Designing a nanobody against a Streptomyces ABM domain

The target is an ABM domain-containing protein from an unclassified Streptomyces, possibly a single domain of it: MPFHVRLRFGPPPSPAITGTWDSEATAERKFRGFIGRYGSRADVRIELLEETADGQLIVVRRWTKDHGEETRPRS

The starting nanobody, numbered sequentially rather than by an antibody scheme, is: QVQLQESGGGLVQAGGSLRLSCAASGGTFSIALMGWFRQAPGKEREFVAASNKKLELTYYADSVRGRFTISRDNAKNTVYLEMNSLKPEDTAVYYCAAARSEDSLEVSEKNFDFWGQGTQVTVSS

Structure prediction before any mutation:
Amino acid sequence: MPFHVRLRFGPPPSPAITGTWDSEATAERKFRGFIGRYGSRADVRIELLEETADGQLIVVRRWTKDHGEETRPRS
Amino acid sequence: QVQLQESGGGLVQAGGSLRLSCAASGGTFSIALMGWFRQAPGKEREFVAASNKKLELTYYADSVRGRFTISRDNAKNTVYLEMNSLKPEDTAVYYCAAARSEDSLEVSEKNFDFWGQGTQVTVSS
């Protein structure tokens, strides 16, 4: 199952920027790399996404400058 | 001097599909970001989609995400836009655009250095 990293610079409707990789390890490495390069920007949101069995994308981890790295809270 | 040549525009009925192509020539080794903007009559030119080969990223405007797919053929320095489930509001002149190999992720019009002449896409209801 593919894994995704999504970035936005500003609130919607700003474009969604997405990378897709075959392995979770690669996607996590890309996620952290993008945080290292762009994470200090006040307007950036960087998200690691997982595909559910029915094809929906769920944000598993998120970076913003104000909150740092967050893991999806259980509800 | 980089030149961009679009092709594939035309008339299609709503719900239909088109595939646009944009071939880059001249000094293309410096280009990492290629993509598409569009301009409908009376509106500002807006971003549609782009591909950055250096960063392995694709970019989609929310209005086209899920319906349009950008892809590239690096051997030909060509980018493609597959447009599915077309709507009358997709009617516009579509412009190919390219940017040098820089690390900027912004896709505003000002970040693109090279532009094609445009190809008309018309979606009838």
């Amino acid at each position: 199952m593919p894994f995704h990293v999504r970035l936005r610079f500003g609130p919607p409707p700003s474009p969604a920027i997405t990378g897709t990789w075959d392995s979770e390890a690669t996607a996590e490495r890309k996620f952290r790399g993008f945080i290292g390069r762009y994470g200090s920007r006040a307007d950036v949101r960087i998200e690691l996404l997982e595909e559910t069995a029915d094809g929906q994308l769920i944000v598993v981890r998120r970076w913003t400058k104000d909150h740092g790295e967050e893991t999806r809270p259980r509800s | 001097q980089v030149q961009l040549q679009e092709s594939g525009g035309g008339l299609v009925q709503a719900g239909g599909s088109l595939r646009l192509s944009c071939a880059a020539s001249g000094g293309t080794f410096s280009i990492a970001l290629m993509g598409w903007f569009r301009q409908a009559p009376g509106k500002e030119r807006e971003f549609v989609a782009a591909s950055n080969k250096k960063l392995e990223l694709t970019y989609y405007a929310d209005s086209v995400r899920g319906r349009f797919t950008i892809s590239r053929d690096n051997a030909k320095n060509t980018v493609y836009l597959e447009m599915n489930s077309l709507k009358p509001e997709d009617t516009a002149v579509y412009y190919c655009a390219a940017a040098r190999s820089e690390d900027s992720l912004e896709v505003s019009e000002k970040n693109f250095d090279f532009w094609g002449q445009g190809t008309q896409v018309t979606v009838s209801s």

All structures and binding effects described here come from computation, and none has been measured.

1. Does E106G strengthen or weaken the complex with the target? It weakens it greatly in the prediction, leaving no reliable binding pose. The binder's Glu106, in CDR3, has no steady target contact in the starting design, so contacts do not explain the loss. Glycine may make the loop too flexible. The starting design remains the parent.

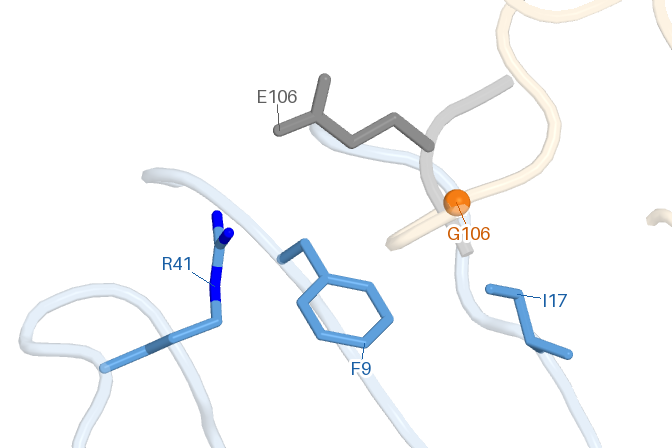
E106G near the target's Phe9, Ile17 and Arg41, with the old side chain gray, the new one orange and target residues blue. These views use one predicted model apiece and draw its polar contacts as dashes; a bond that most other predictions lack is treated as absent in the text.

2. Is the L105P variant a poorer binder than the parent? No, it is predicted to bind better. In CDR3, Leu105 rests against the target's Phe9, Ile17 and Tyr38, while proline keeps the aromatic partners and lets go of Ile17. Its ring restricts the backbone, which may hold the loop in a useful shape and outweigh the lost packing. This variant becomes the parent.

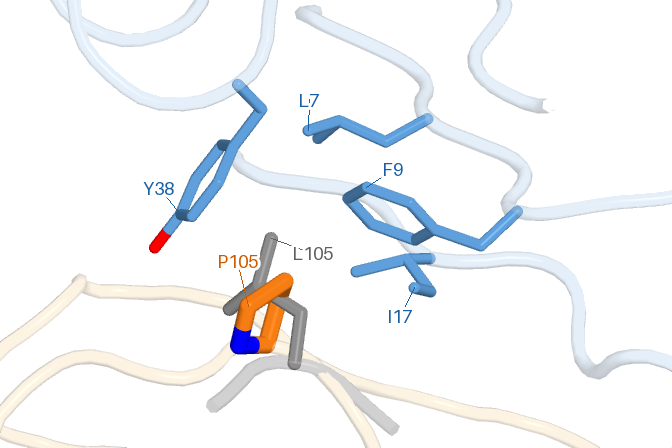
L105P with the target's Leu7, Phe9, Ile17 and Tyr38.

3. Would K54F/S101D/E109P tighten or loosen the grip on the target? It would loosen it sharply, according to the model, which cannot place this variant with confidence. Neither Lys54 in CDR2 nor Ser101 and Glu109 in CDR3 touch the target steadily in the parent. The contacts offer no explanation, and the combination singles out no substitution.

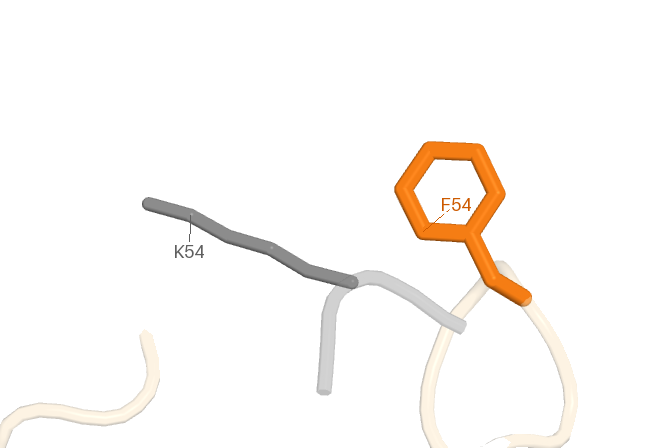
K54F laid onto the parent's pose, with no target residue close enough to draw.

4. What is the net effect on binding when the parent acquires S101D alone? A large predicted loss, again without a dependable pose. Ser101 has no lasting target contact, so the effect is probably indirect. Aspartate here creates an acidic run with the binder's Glu102 and Asp103, and their repulsion might distort CDR3.

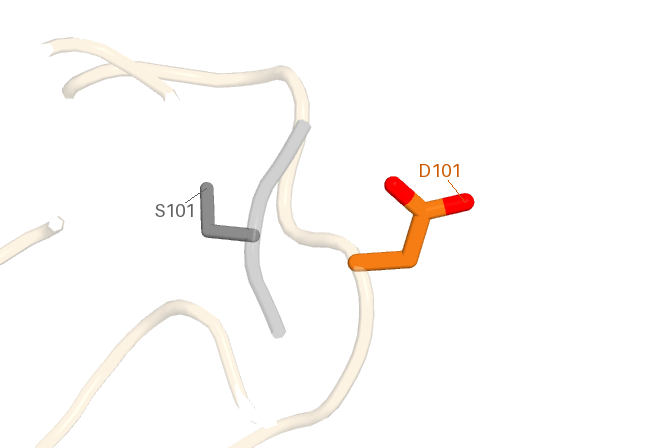
S101D, with no target residue within drawing range.

5. Does T58N undermine what the parent already does well? Yes, severely, and the predicted pose becomes uncertain. The backbone of Thr58, in CDR2, hydrogen-bonds to the backbone of Thr18 on a target strand. Asparagine could in principle do the same, but it lacks the branching next to the backbone that suits threonine to an extended strand, which may explain the loss.

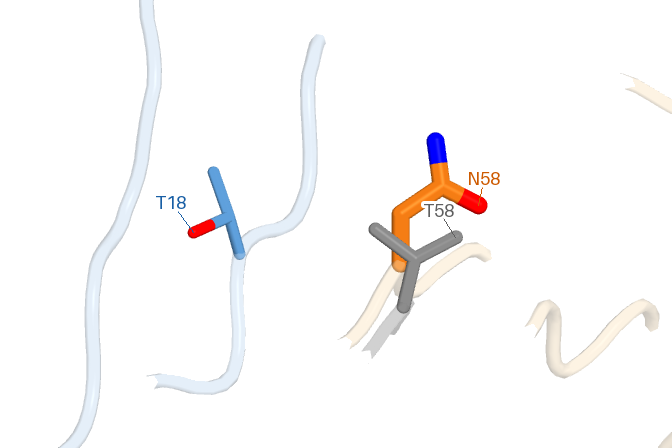
T58N beside the target's Thr18.

6. Does L57V strengthen or weaken the complex? It weakens the modelled complex greatly, and no convincing pose emerges. Leu57 in CDR2 nestles among the target's strand residues Leu7 and Ile17 and the helix residue Phe34. Valine is also hydrophobic, but it is shorter and probably cannot fill the space between them.

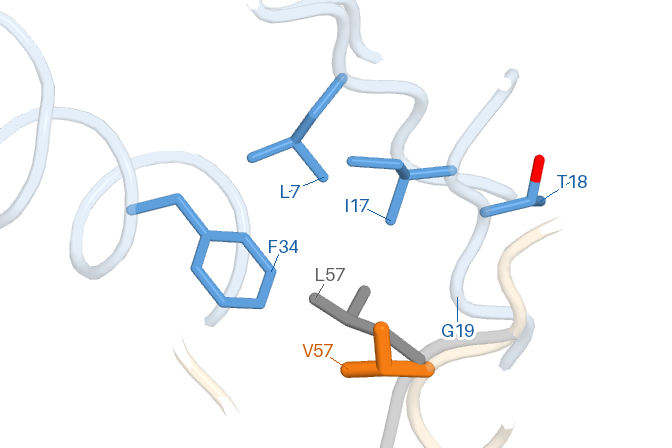
L57V laid onto the parent's pose, with the target's Leu7, Ile17 and Phe34.

7. Is the S101D/E102R/E109P variant a poorer binder than the parent? No, it is computed to be a better one, and it becomes the new parent. None of these CDR3 positions holds a steady target contact before or after. Arg102, absent from both earlier Asp101 variants, interrupts the acidic run, while Pro109 may stiffen the loop. Both ideas are inferences, and the gain belongs to the set.

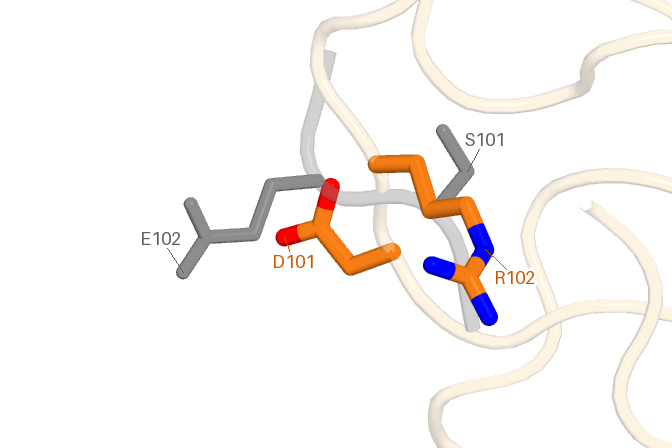
S101D/E102R, with the old binder laid onto the new pose and no target residue close enough to draw.

8. Would P105L/K110S/D113Q tighten or loosen the grip? It would loosen it, the prediction says. Leucine at 105 regains the target's Ile17 alongside Phe9 and Tyr38, but a salt bridge that the parent makes from its Glu106 to the target's Arg41 disappears. CDR3 positions 110 and 113 engage the target in neither form. The result fits a preference for proline at 105 without isolating it.

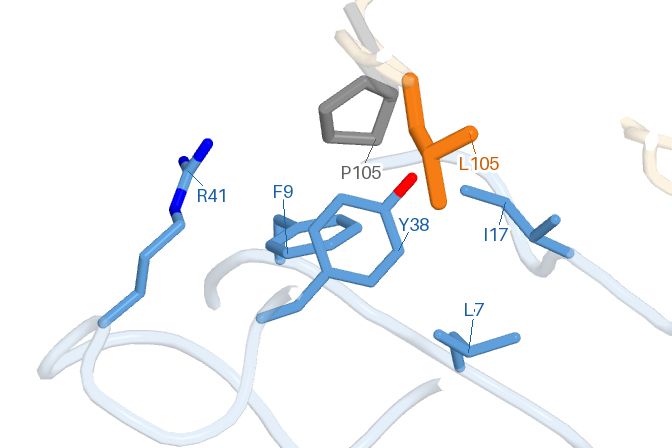
P105L with the target's Phe9, Ile17, Tyr38 and Arg41.

9. What is the net effect on binding of P105R? A heavy predicted loss, with no trustworthy pose. Pro105 lies against the aromatic rings of the target's Phe9 and Tyr38. Arginine removes the backbone restraint and brings a long, positive side chain to a largely hydrophobic patch near the target's Arg41, and either change could be costly.

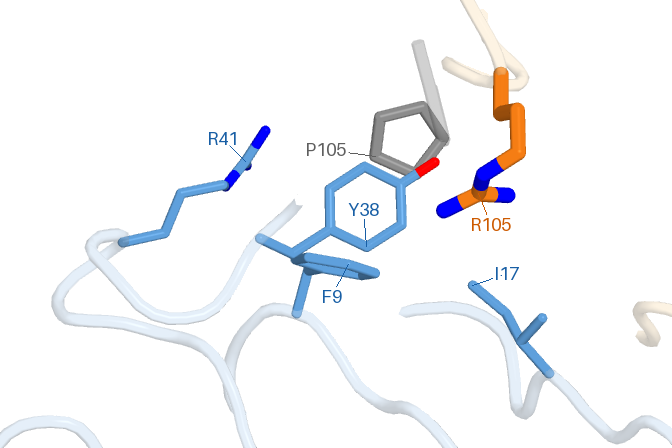
P105R laid onto the parent's pose, with the target's Phe9, Ile17, Tyr38 and Arg41.

10. Does P105L/S108T/N111R undermine what the parent does well? Yes, predicted binding declines. Leu105 again adds packing against the target's Ile17, and the binder's Glu106 again loses its salt bridge to Arg41. CDR3 positions 108 and 111 have no steady target partner before or after. With different companions from variant 8 and the same outcome, the return to leucine is the likeliest cause.

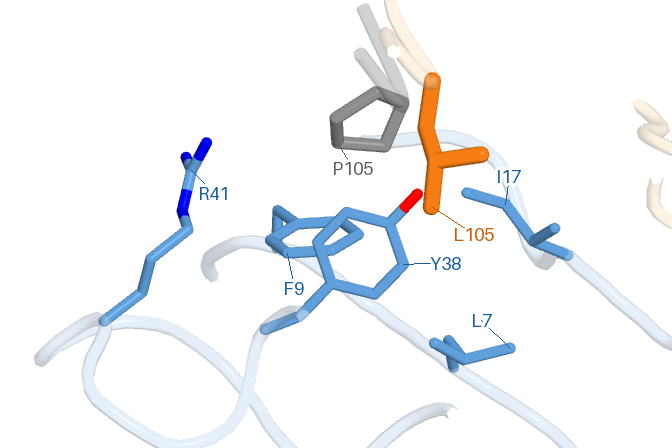
P105L among the target's Leu7, Phe9, Ile17, Tyr38 and Arg41.

11. Does Y59V/D103G/P105I strengthen or weaken the complex? It weakens it drastically in the model, and the pose becomes unreliable. In the parent, CDR2's Tyr59 leans on the target's Ile17, CDR3's Asp103 forms a salt bridge with Arg37, and Pro105 meets Phe9 and Tyr38. The variant shrinks the first side chain, removes the acid and frees the proline's backbone, so the blame cannot be apportioned.

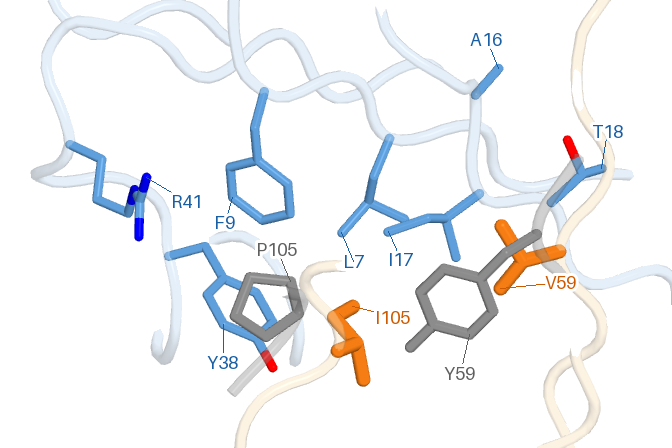
P105I and Y59V with the target's Phe9, Ala16, Ile17 and Tyr38.

12. Is the L55D/T58S/Y59W variant a poorer binder than the parent? Yes, far poorer by prediction. In CDR2, Leu55 lies against the target's Phe34 and Arg37, while aspartate stays on Phe34 and forms a salt bridge with Arg37. Ser58 keeps the backbone bond to Thr18, and Trp59 still touches Ile17. However, the binder's Glu56 loses its salt bridge to Lys30, and its Arg65 leaves Ala16. A new ion pair evidently need not improve a design, perhaps because charge sits poorly against Phe34.

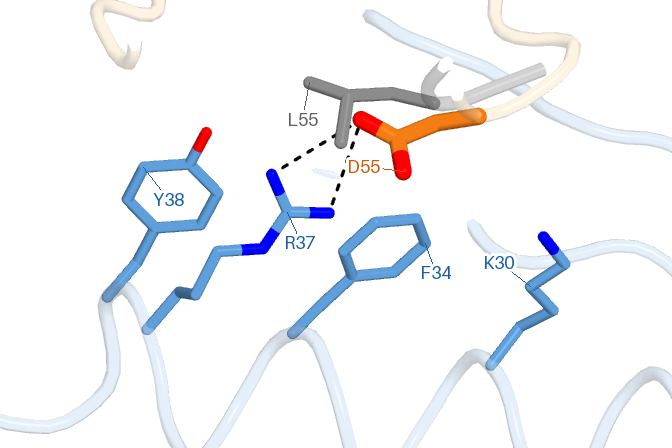
L55D with the target's Lys30, Phe34, Arg37 and Tyr38.

13. Would Y59F/D103L/S104N tighten or loosen the grip? It is expected to loosen it greatly, with no well-defined pose. Phenylalanine keeps the ring that Tyr59 sets against the target's Ile17, and Ser104 in CDR3 only grazes Tyr38 in the parent. Leucine cannot reproduce the salt bridge from Asp103 to the target's Arg37, which makes D103L the natural suspect, though it is not tested alone.

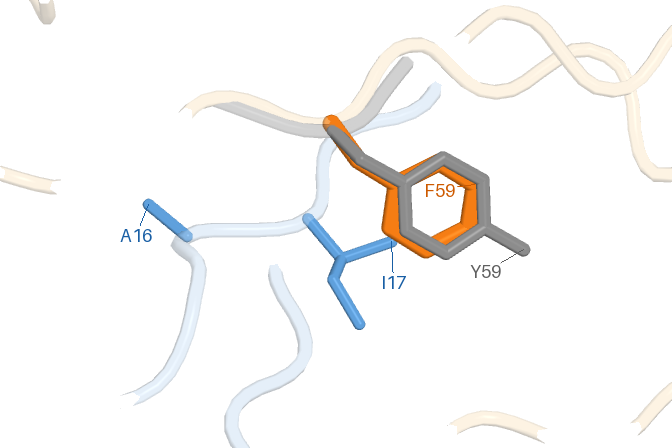
Y59F laid onto the parent's pose, beside the target's Ala16 and Ile17.

14. What is the net effect on binding of E56R/Y59F/D103R? A steep computed loss, and the binder finds no secure placement. Glu56 in CDR2 packs against and hydrogen-bonds to the target's Trp21 while pairing with Lys30, and Asp103 pairs with Arg37. Arginines at these positions would face positive target residues, turning attraction into likely repulsion. Any contribution from Y59F, next to Ile17, is hidden.

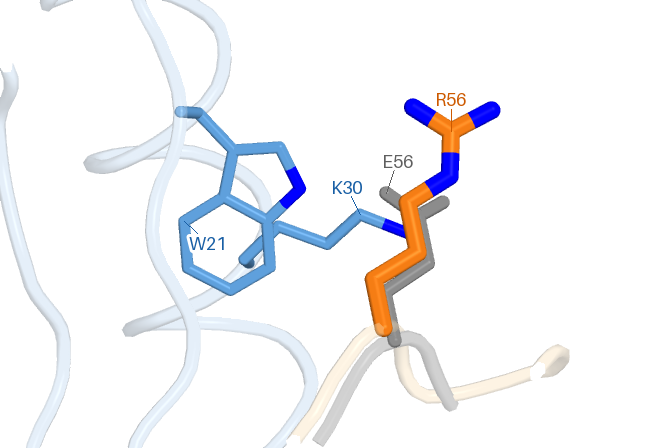
E56R laid onto the parent's pose, with the target's Trp21 and Lys30.

15. Does L55E/L57M/Y59W undermine what the parent does well? Yes, badly, and the prediction settles on no firm pose. The parent's Leu55, Leu57 and Tyr59 together cover the target's Leu7, Ile17, Phe34 and Arg37. Adding a charge, a more flexible chain and a larger ring probably spoils that fit, although their separate effects are unknown.

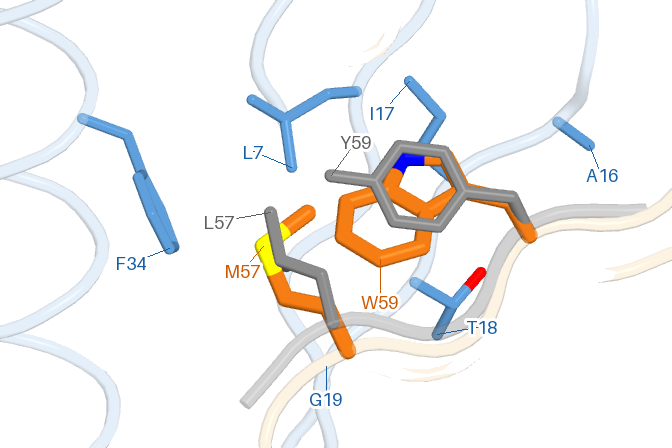
L57M and Y59W laid onto the parent's pose, with the target's Leu7, Ala16, Ile17 and Phe34.

16. Does L55F strengthen or weaken the complex? It weakens the predicted complex greatly, leaving the pose in doubt. Phenylalanine preserves the hydrophobic character of Leu55, but its rigid ring may not fit against the target's Phe34 and Arg37. Taken with the acidic replacements, this suggests that both shape and polarity matter here.

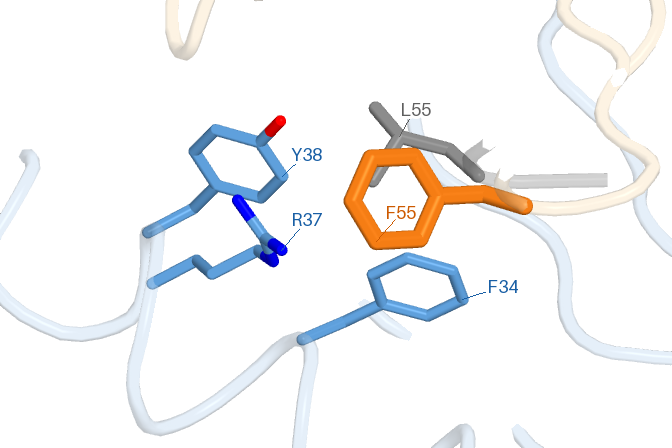
L55F laid onto the parent's pose, with the target's Phe34, Arg37 and Tyr38.

17. Is the E56V/T58E/V107M variant a poorer binder than the parent? Yes, it is modelled as far poorer and has no credible pose. Valine cannot supply Glu56's polar bonds to the target's Trp21 and Lys30. Glutamate replaces the strand-friendly Thr58 opposite Thr18, and methionine lengthens the compact CDR3 side chain that Val107 rests on the target's Pro15. Any of these could contribute.

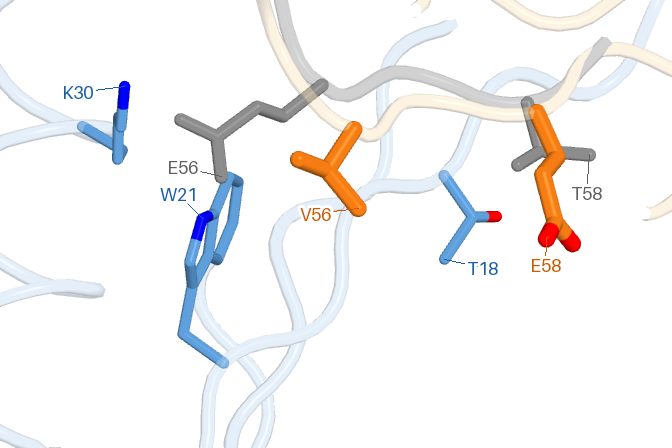
E56V and T58E laid onto the parent's pose, with the target's Thr18, Trp21 and Lys30.

18. Would K54F/N111R/D113Q tighten or loosen the grip? It would tighten it, by prediction, and the variant is carried forward. None of these positions contacts the target steadily before or after. Elsewhere, Thr58 gains a hydrogen bond to the backbone of the target's Thr18, while Pro105 leaves Tyr38 and Glu106 loses its bridge to Arg41, so that bridge seems dispensable. Each substitution appeared earlier in a losing combination, and the contacts do not reveal which helps here.

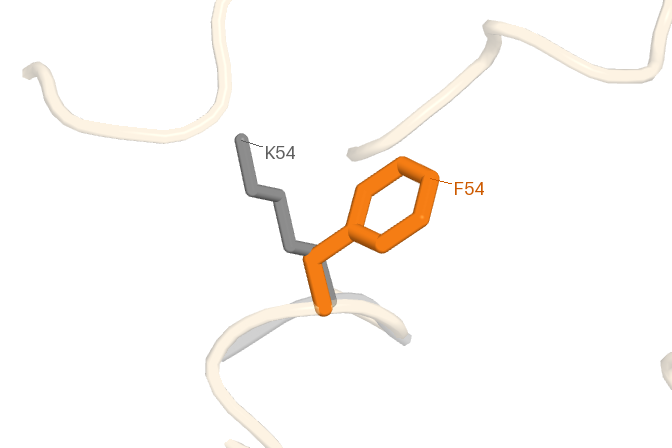
K54F, with no target residue near enough to show.

The best design overall is variant 18, which carries K54F/S101D/E102R/L105P/E109P/N111R/D113Q. It has a confidently modelled interface and is predicted to bind far better than the starting nanobody.

Its sequence is: QVQLQESGGGLVQAGGSLRLSCAASGGTFSIALMGWFRQAPGKEREFVAASNKFLELTYYADSVRGRFTISRDNAKNTVYLEMNSLKPEDTAVYYCAAARDRDSPEVSPKRFQFWGQGTQVTVSS

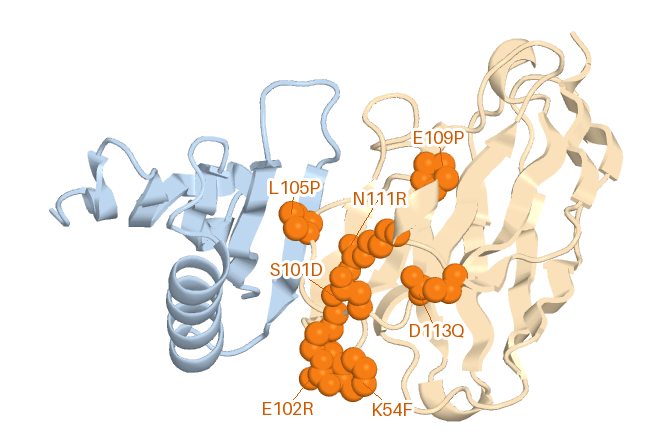
The final complex, with the target pale blue, the binder pale orange and side chains that differ from the start as orange spheres.

What, then, does this target want from a binder? The predictions favor backbone pairing along its strand, with the binder's Thr58 opposite Thr18 and framework Tyr60 opposite Ala16. They favor closely fitted hydrophobic side chains: leucine at 55 against Phe34 and Arg37, leucine at 57 against Leu7, Ile17 and Phe34, and proline at 105 against Phe9. Tyr59 on the target's Ile17, and framework Phe47 with Val107 on its Pro15, complete the packing, though none of these is varied alone.

The predictions also favor acids facing the target's basic residues, with Glu56 at Lys30 and Trp21, Asp103 at Arg37, and framework Asp62 at Arg8. They disfavor variants that remove or reverse the charge at 56 or 103, resize the CDR2 leucines, replace Thr58 or Pro105, put glycine at 106, or place Asp101 beside Glu102. Positions without steady target contacts can move predicted binding either way, so they are best judged in combination with the rest of the sequence.